A phenylalanine sits at the end of the target's N-terminal strand, just before the chain turns into its helices. It is the only phenylalanine in this sequence, which comes from a ribbon-helix-helix CopG domain-containing protein of Bacillales.

Target sequence: MGKKIQIEFSPNAMKELERLKEQTDATSYAQVLRTALRIYGWCIDHQQMNRKIYAKDADDRVIYELLLP

The starting design, a 76-residue minibinder: SKKVIVDLGGVRIDYVKDEKTGNAILIIEIDDGVTPEDGRKAIEQFAKELKKIDEDAGIIIAAAVMVIRLLLALNN

The binder's third strand pairs with the target's strand through backbone hydrogen bonds to K3, I5, I7 and that phenylalanine, F9. Its second helix lies across the same strand and reaches the target's helices. Each design below makes one or more replacements in the running best and is compared with it. All the structures and outcomes here are model predictions, and none comes from an experiment.

## I28V

Binder I28, in the third strand, forms a backbone hydrogen bond with target I5. What happens when it is trimmed to valine?

Predicted affinity is about the same, so the starting design remains the running best. V28 keeps the bond, which does not involve the side chain, and both residues are beta-branched and well suited to a strand.

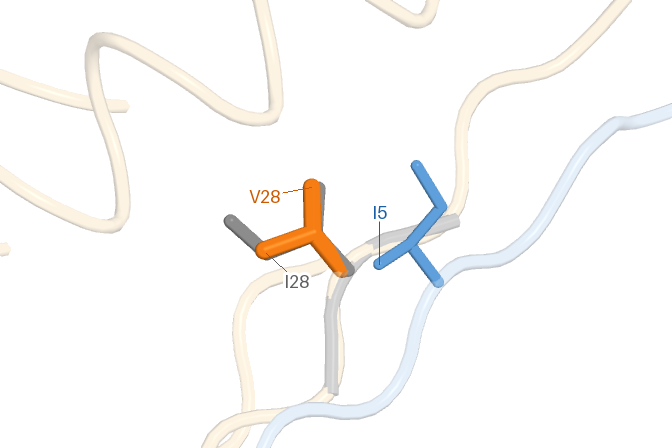
I28V beside target I5, with the old side chain in gray, the new one in orange and the target in blue. Here and below, any dashes link polar atoms that lie close in one sampled model; a bond that most other predictions lack is treated as absent in the text.

## N23S

Earlier in that strand, binder N23 only grazes target F9, S10 and P11. Does a serine here make any difference?

The replacement is predicted to weaken binding and is dropped. S23 brushes the same three residues, so the contacts do not explain the loss.

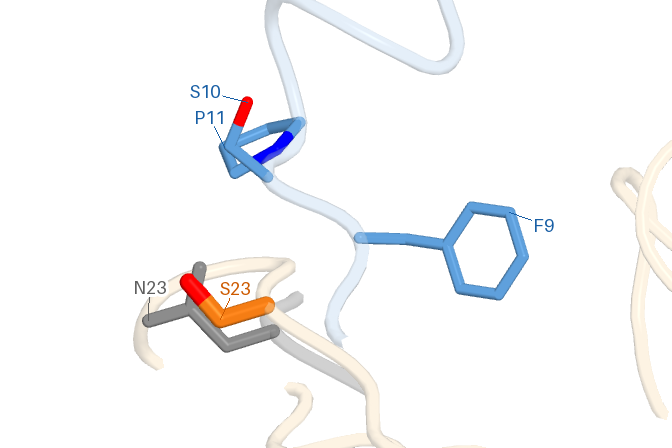
N23S with target F9, S10 and P11.

## I28V, G58E and I59M

In the binder's second helix, G58 hardly reaches target Y29, while I59 rests against M14, L17 and Y29. How does a design fare with G58E and I59M, together with I28V in the strand?

It outperforms the start in silico, and all three replacements enter the running best. E58 now lies against target Y29, while M59 and V28 keep their predecessors' partners. Glutamate favors a helix more than glycine does and offers the ring a side chain to lean on, and flexible methionine may fit the surface better. Neither is tried alone, so the credit cannot be divided.

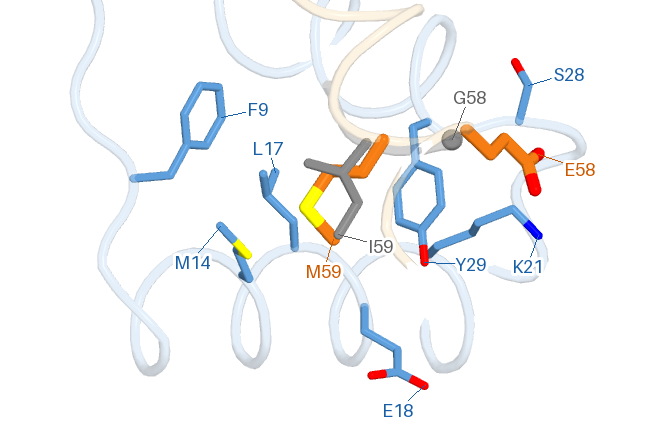
I59M and G58E among target residues including M14, L17, E18 and Y29.

## K17R, I27T and I30M

Binder K17, in the second strand, skims target M14. Binder I27 lies against target K4 and Q6, and binder I30 shares a backbone hydrogen bond with target K3. What do K17R, I27T and I30M do together?

They leave predicted affinity essentially unchanged, and the running best stays. R17 settles against M14, T27 adds a hydrogen bond to Q6, and M30 keeps the backbone bond. New contacts evidently need not add up to a predicted gain.

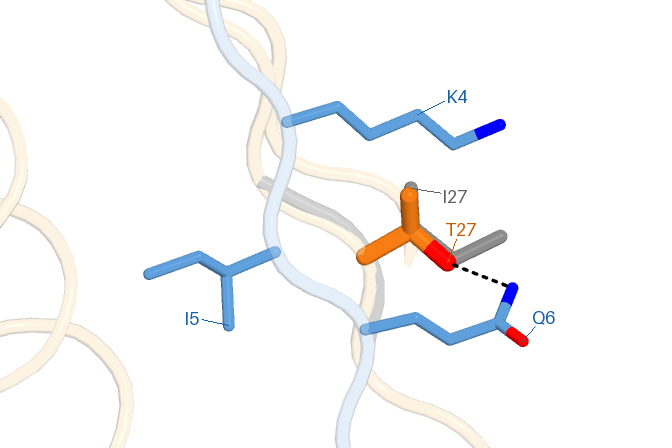
I27T with target K4, I5 and Q6.

## I27T alone

Effects can cancel within a group. What if the only replacement is I27T, at the binder position facing target K4 and Q6?

It is expected neither to help nor to hurt, and I27 stays. Threonine again touches both residues and hydrogen bonds to Q6. That bond may simply repay the cost of taking polar groups away from water.

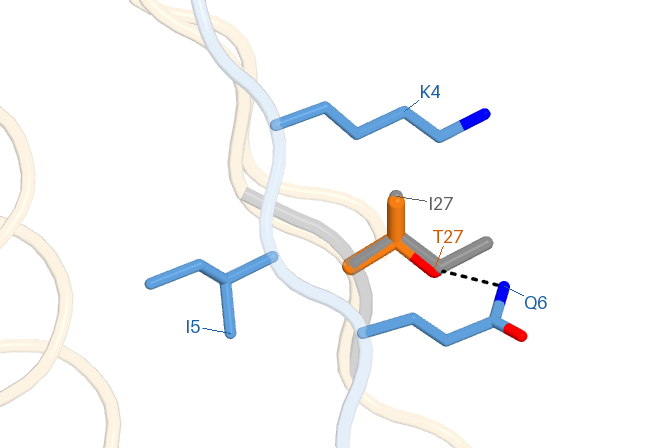
The single replacement I27T beside target K4, I5 and Q6.

## I27W and V28D

Binder I27 touches target K4 and Q6, and its neighbor V28 pairs with the backbone of target I5. How does the strand respond to I27W with V28D?

Predicted affinity is lower, and neither is kept. Both positions retain their contacts, but binder L26 loses its packing against target F9. Aspartate is a plausible cause, being charged and a poor strand former, though the bulky tryptophan could also contribute.

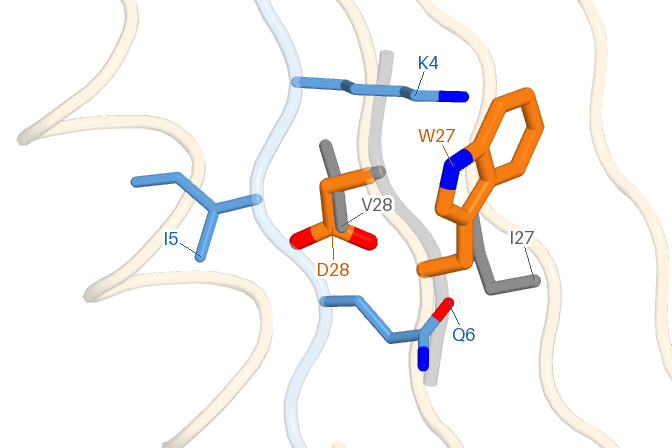
I27W and V28D opposite target K4, I5 and Q6.

## I30M, M66V and V67T

Binder I30 pairs with the backbone of target K3. In the binder's helix, M66 meets target L33, and V67 meets target I5 and I7. What comes of combining I30M, M66V and V67T?

The combination is predicted to boost binding and becomes the running best. M30 keeps the backbone bond, V66 touches target A30 as well as L33, and T67 holds I5 but lets go of I7. A branched side chain at 66 may sit more snugly against the target's helix, but this design does not isolate that effect.

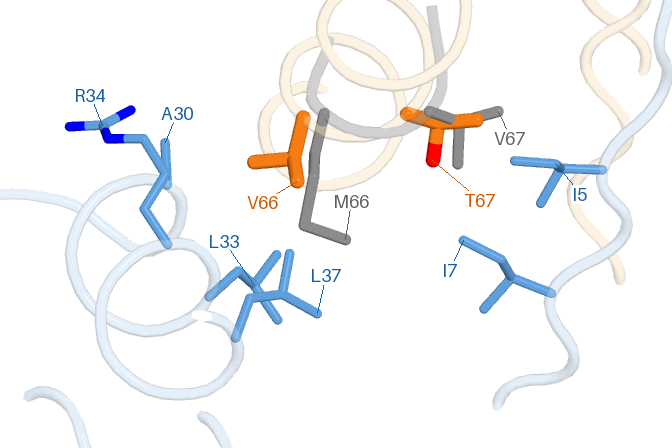
M66V and V67T with target residues including I5, I7, A30 and L33.

## N23G and I60V

Binder N23 lightly touches target F9, S10 and P11, while binder I60 presses against F9. What follows when both shrink, through N23G and I60V?

The design underperforms in silico by a wide margin and is set aside. V60 has no lasting target contact and G23 no longer reaches S10, although binder A24 gains packing with target F9 and binder M59 with target E18. Lost support for the phenylalanine and a strand loosened by glycine are both reasonable explanations.

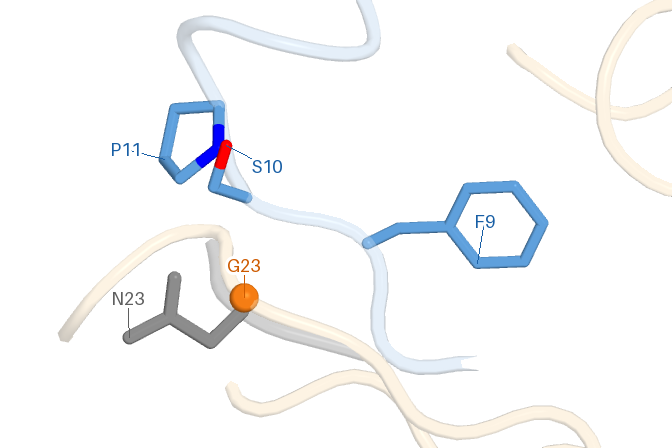
N23G near target F9, S10 and P11.

## I60W

Binder I60 sits against the ring of target F9. What about giving it a ring of its own, with I60W?

This is predicted to weaken binding greatly, so I60 stays. The binder can no longer be placed reliably on the target, leaving no contacts to interpret. Tryptophan is probably too large for the space that isoleucine fills.

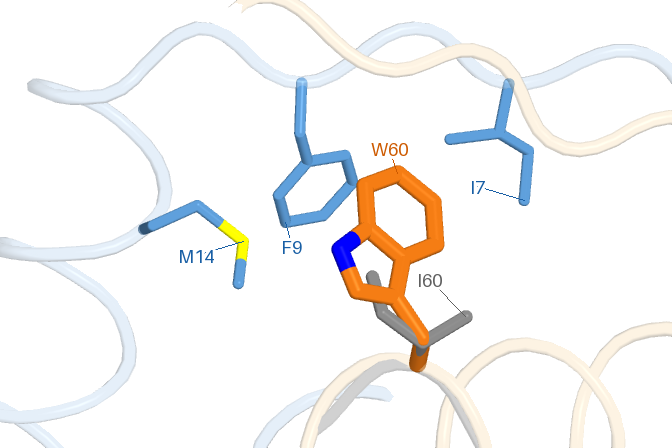
I60W with target I7, F9 and M14.

## V66I and T67V

Binder V66 touches target A30 and L33, and binder T67 touches target I5. Do the more hydrophobic V66I and T67V change the picture?

The design performs about as well as the running best in silico and is not carried forward. I66 contacts only L33, while V67 regains I7. Both positions seem to accept similar beta-branched residues, which suggests that neither the A30 contact nor the threonine hydroxyl is essential to the earlier gain.

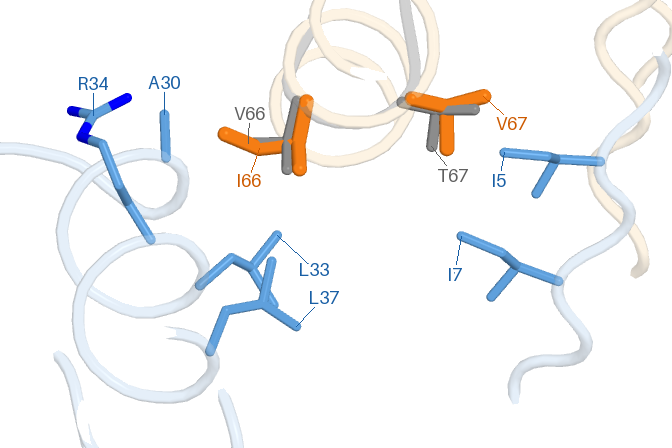
V66I and T67V facing target residues including I5, I7, A30 and L33.

## R69E

Binder R69, in the second helix, lies close to another arginine, target R34. What does reversing its charge with R69E do?

The replacement is predicted to strengthen binding and joins the running best. E69 forms a salt bridge with R34. Since nothing else is replaced, the gain belongs to this position, most likely because an attraction takes the place of a repulsion.

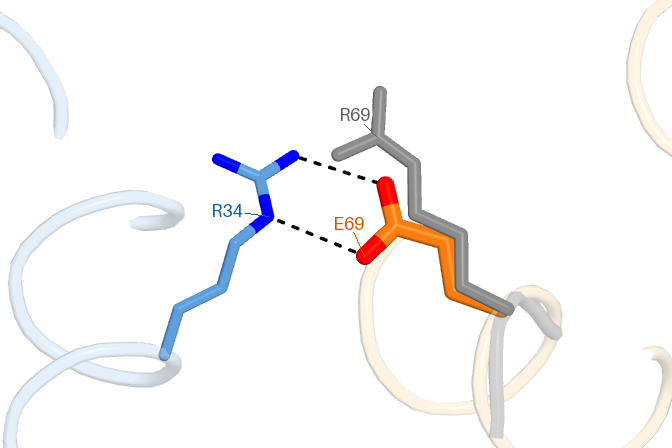
R69E beside target R34.

## K17R and A63I

Binder K17 makes only glancing contact with target M14, and binder A63 points its methyl group from the helix toward target F9. How do K17R and A63I fare as a pair?

Predicted affinity is higher, and both pass into the running best. R17 rests on M14, and I63 on F9. The surroundings shift too: binder A24, I25 and T67 gain packing with target F9, E8 and I7 respectively, while binder L26 loses F9. Isoleucine may fill room that alanine leaves empty. K17R appeared earlier in a design with no predicted gain, which points toward A63I without proving it.

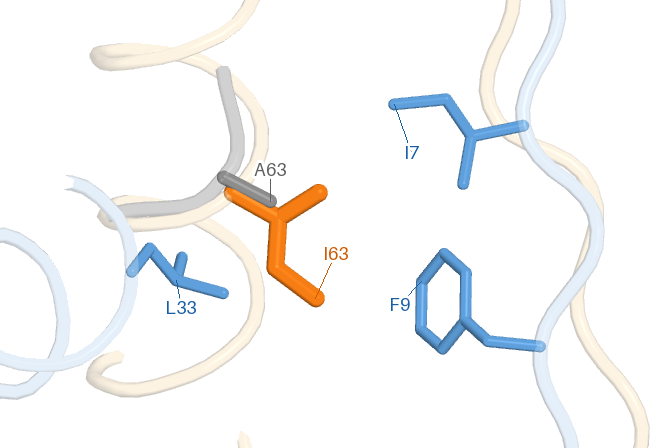
A63I among target I7, F9 and L33.

## M30L, M59P and V66A

In the running best, binder M59 spans target M14, L17, E18 and Y29. Binder V66 meets target A30 and L33, and binder M30 pairs with target K3. Where do M30L, M59P and V66A lead?

They are expected to hurt badly, and none is kept. L30 preserves the backbone bond, but P59 loses L17 and E18, and A66 loses A30. Binder R17 and I25 also lose contacts, while I63 and L70 gain some. Proline lacks the backbone NH that a helix uses for hydrogen bonding, making it the likeliest cause, though alanine's smaller size may matter too.

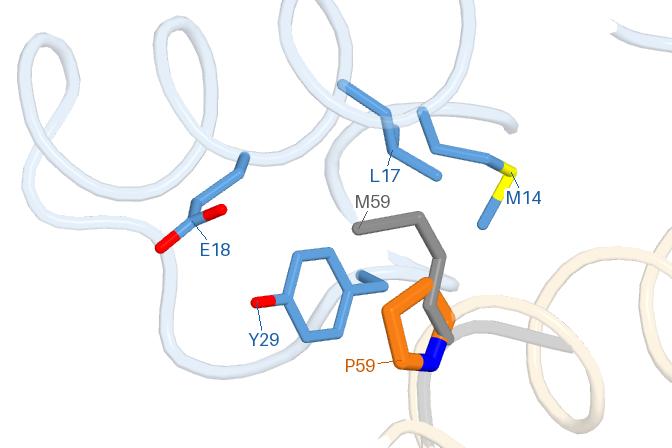
M59P with target M14, L17, E18 and Y29.

## Y15H, I27Y and E29L

Binder Y15, in the second strand, just reaches target F9. Binder I27 lies against target K4 and Q6, and binder E29 against K4. What is the effect of Y15H, I27Y and E29L?

Together they are predicted to diminish binding, and the running best stands. H15 makes no persistent target contact, Y27 loses Q6, and L29 still touches K4 but offers it no opposite charge. Elsewhere, binder N23 gains a hydrogen bond to target E8, but binder D18 brings a like charge near E8, and binder M59 slips off target E18. Poorer packing and poorer charge matching could both play a part.

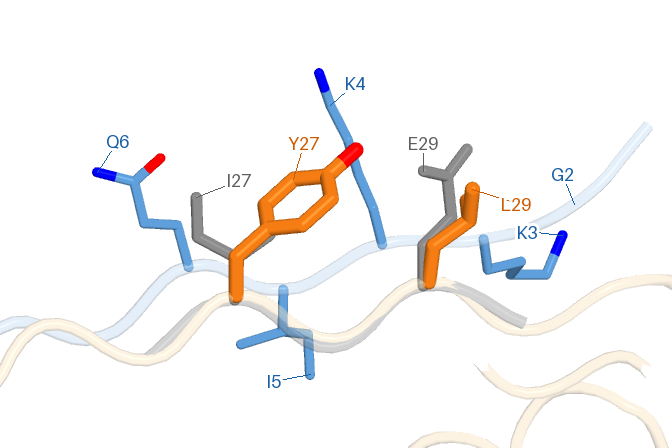
I27Y and E29L along target residues G2 to Q6.

## I60K and L70F

Binder I60 leans on target F9, and binder L70, farther along the helix, now leans on target L37. What do I60K and L70F bring?

Predicted affinity is much lower, so both are discarded. K60 touches F9 and M14, and F70 stays on L37. Binder I63 gains target M14, while binder R17 loses it and binder L71 loses target K4. Placing a charge among hydrophobic residues is probably costly, although F70 cannot be ruled out.

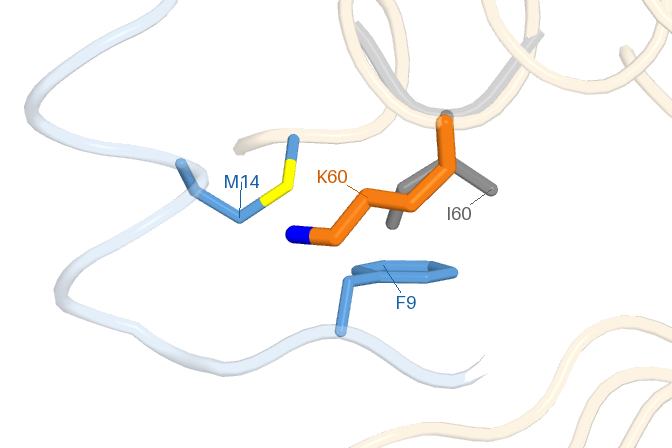
I60K next to target F9 and M14.

## D32F, E58Y and L71W

Binder D32, in a loop, touches target M1. Binder E58 meets target Y29, and binder L71 covers target K3, K4 and I5. What if all become aromatic, through D32F, E58Y and L71W?

The design underperforms the running best in silico and is not adopted. F32 adds target G2, Y58 stays on Y29, and W71 trades K4 for G2 and hydrogen bonds to the backbone of K3. Meanwhile, the backbone bond of binder M30 moves from target K3 to G2. The added bulk may distort this end of the strand pairing, but no single replacement can be blamed.

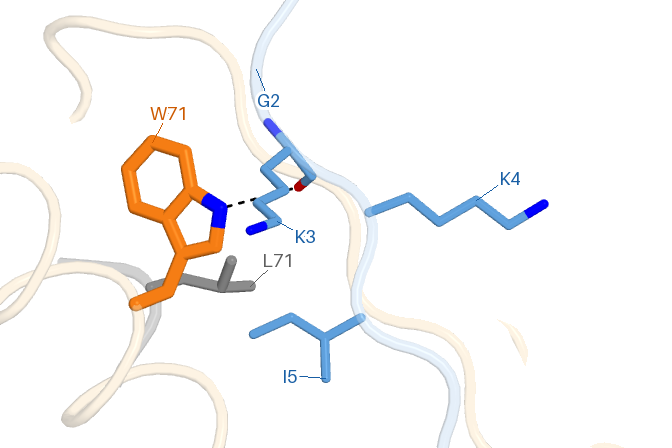
L71W with target G2, K3, K4 and I5.

## What this target wants

The best design overall is the one completed by K17R and A63I, which also carries V28, M30, E58, M59, V66, T67 and E69. Its interface is modelled with confidence, and its predicted affinity is far higher than that of the start.

Its sequence: SKKVIVDLGGVRIDYVRDEKTGNAILIVEMDDGVTPEDGRKAIEQFAKELKKIDEDAEMIIAIAVVTIELLLALNN

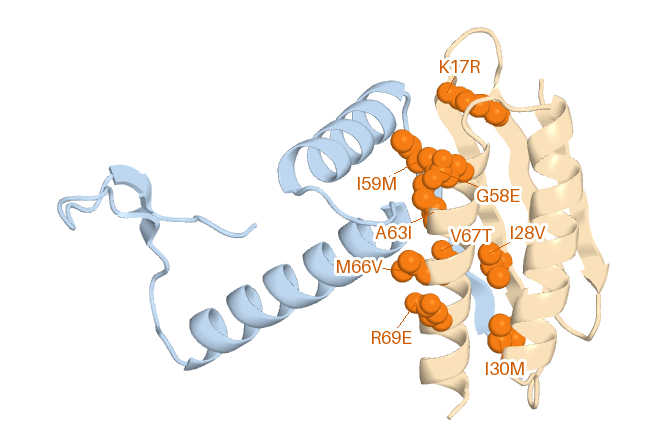
The whole final complex, with the target in pale blue, the binder in pale orange and the side chains that differ from the start as orange spheres.

The predictions favor a binder strand whose positions 24, 26, 28 and 30 pair with the backbone of target F9, I7, I5 and K3. Beta-branched residues suit the middle of this strand: isoleucine or threonine at 27, and isoleucine or valine at 28. Asparagine is preferred to serine at 23, despite its faint contacts.

In the binder's helix, they favor isoleucines at 60 and 63 around target F9, and every design that alters 60 fares far worse. The favored designs also set binder E58 and M59 against the target's M14 and Y29 patch, with compact branched residues at 66 and 67 and leucines at 70 and 71. An acidic residue at binder 69, facing target R34, is the one gain traced to a single replacement.

The predictions argue against tryptophan at binder 60 and a positive charge at 69. With less certainty, because these replacements come in groups, they also disfavor a smaller or charged residue at 60, proline in the helix, aspartate in the paired strand, and large aromatics crowded along the target's N-terminal strand.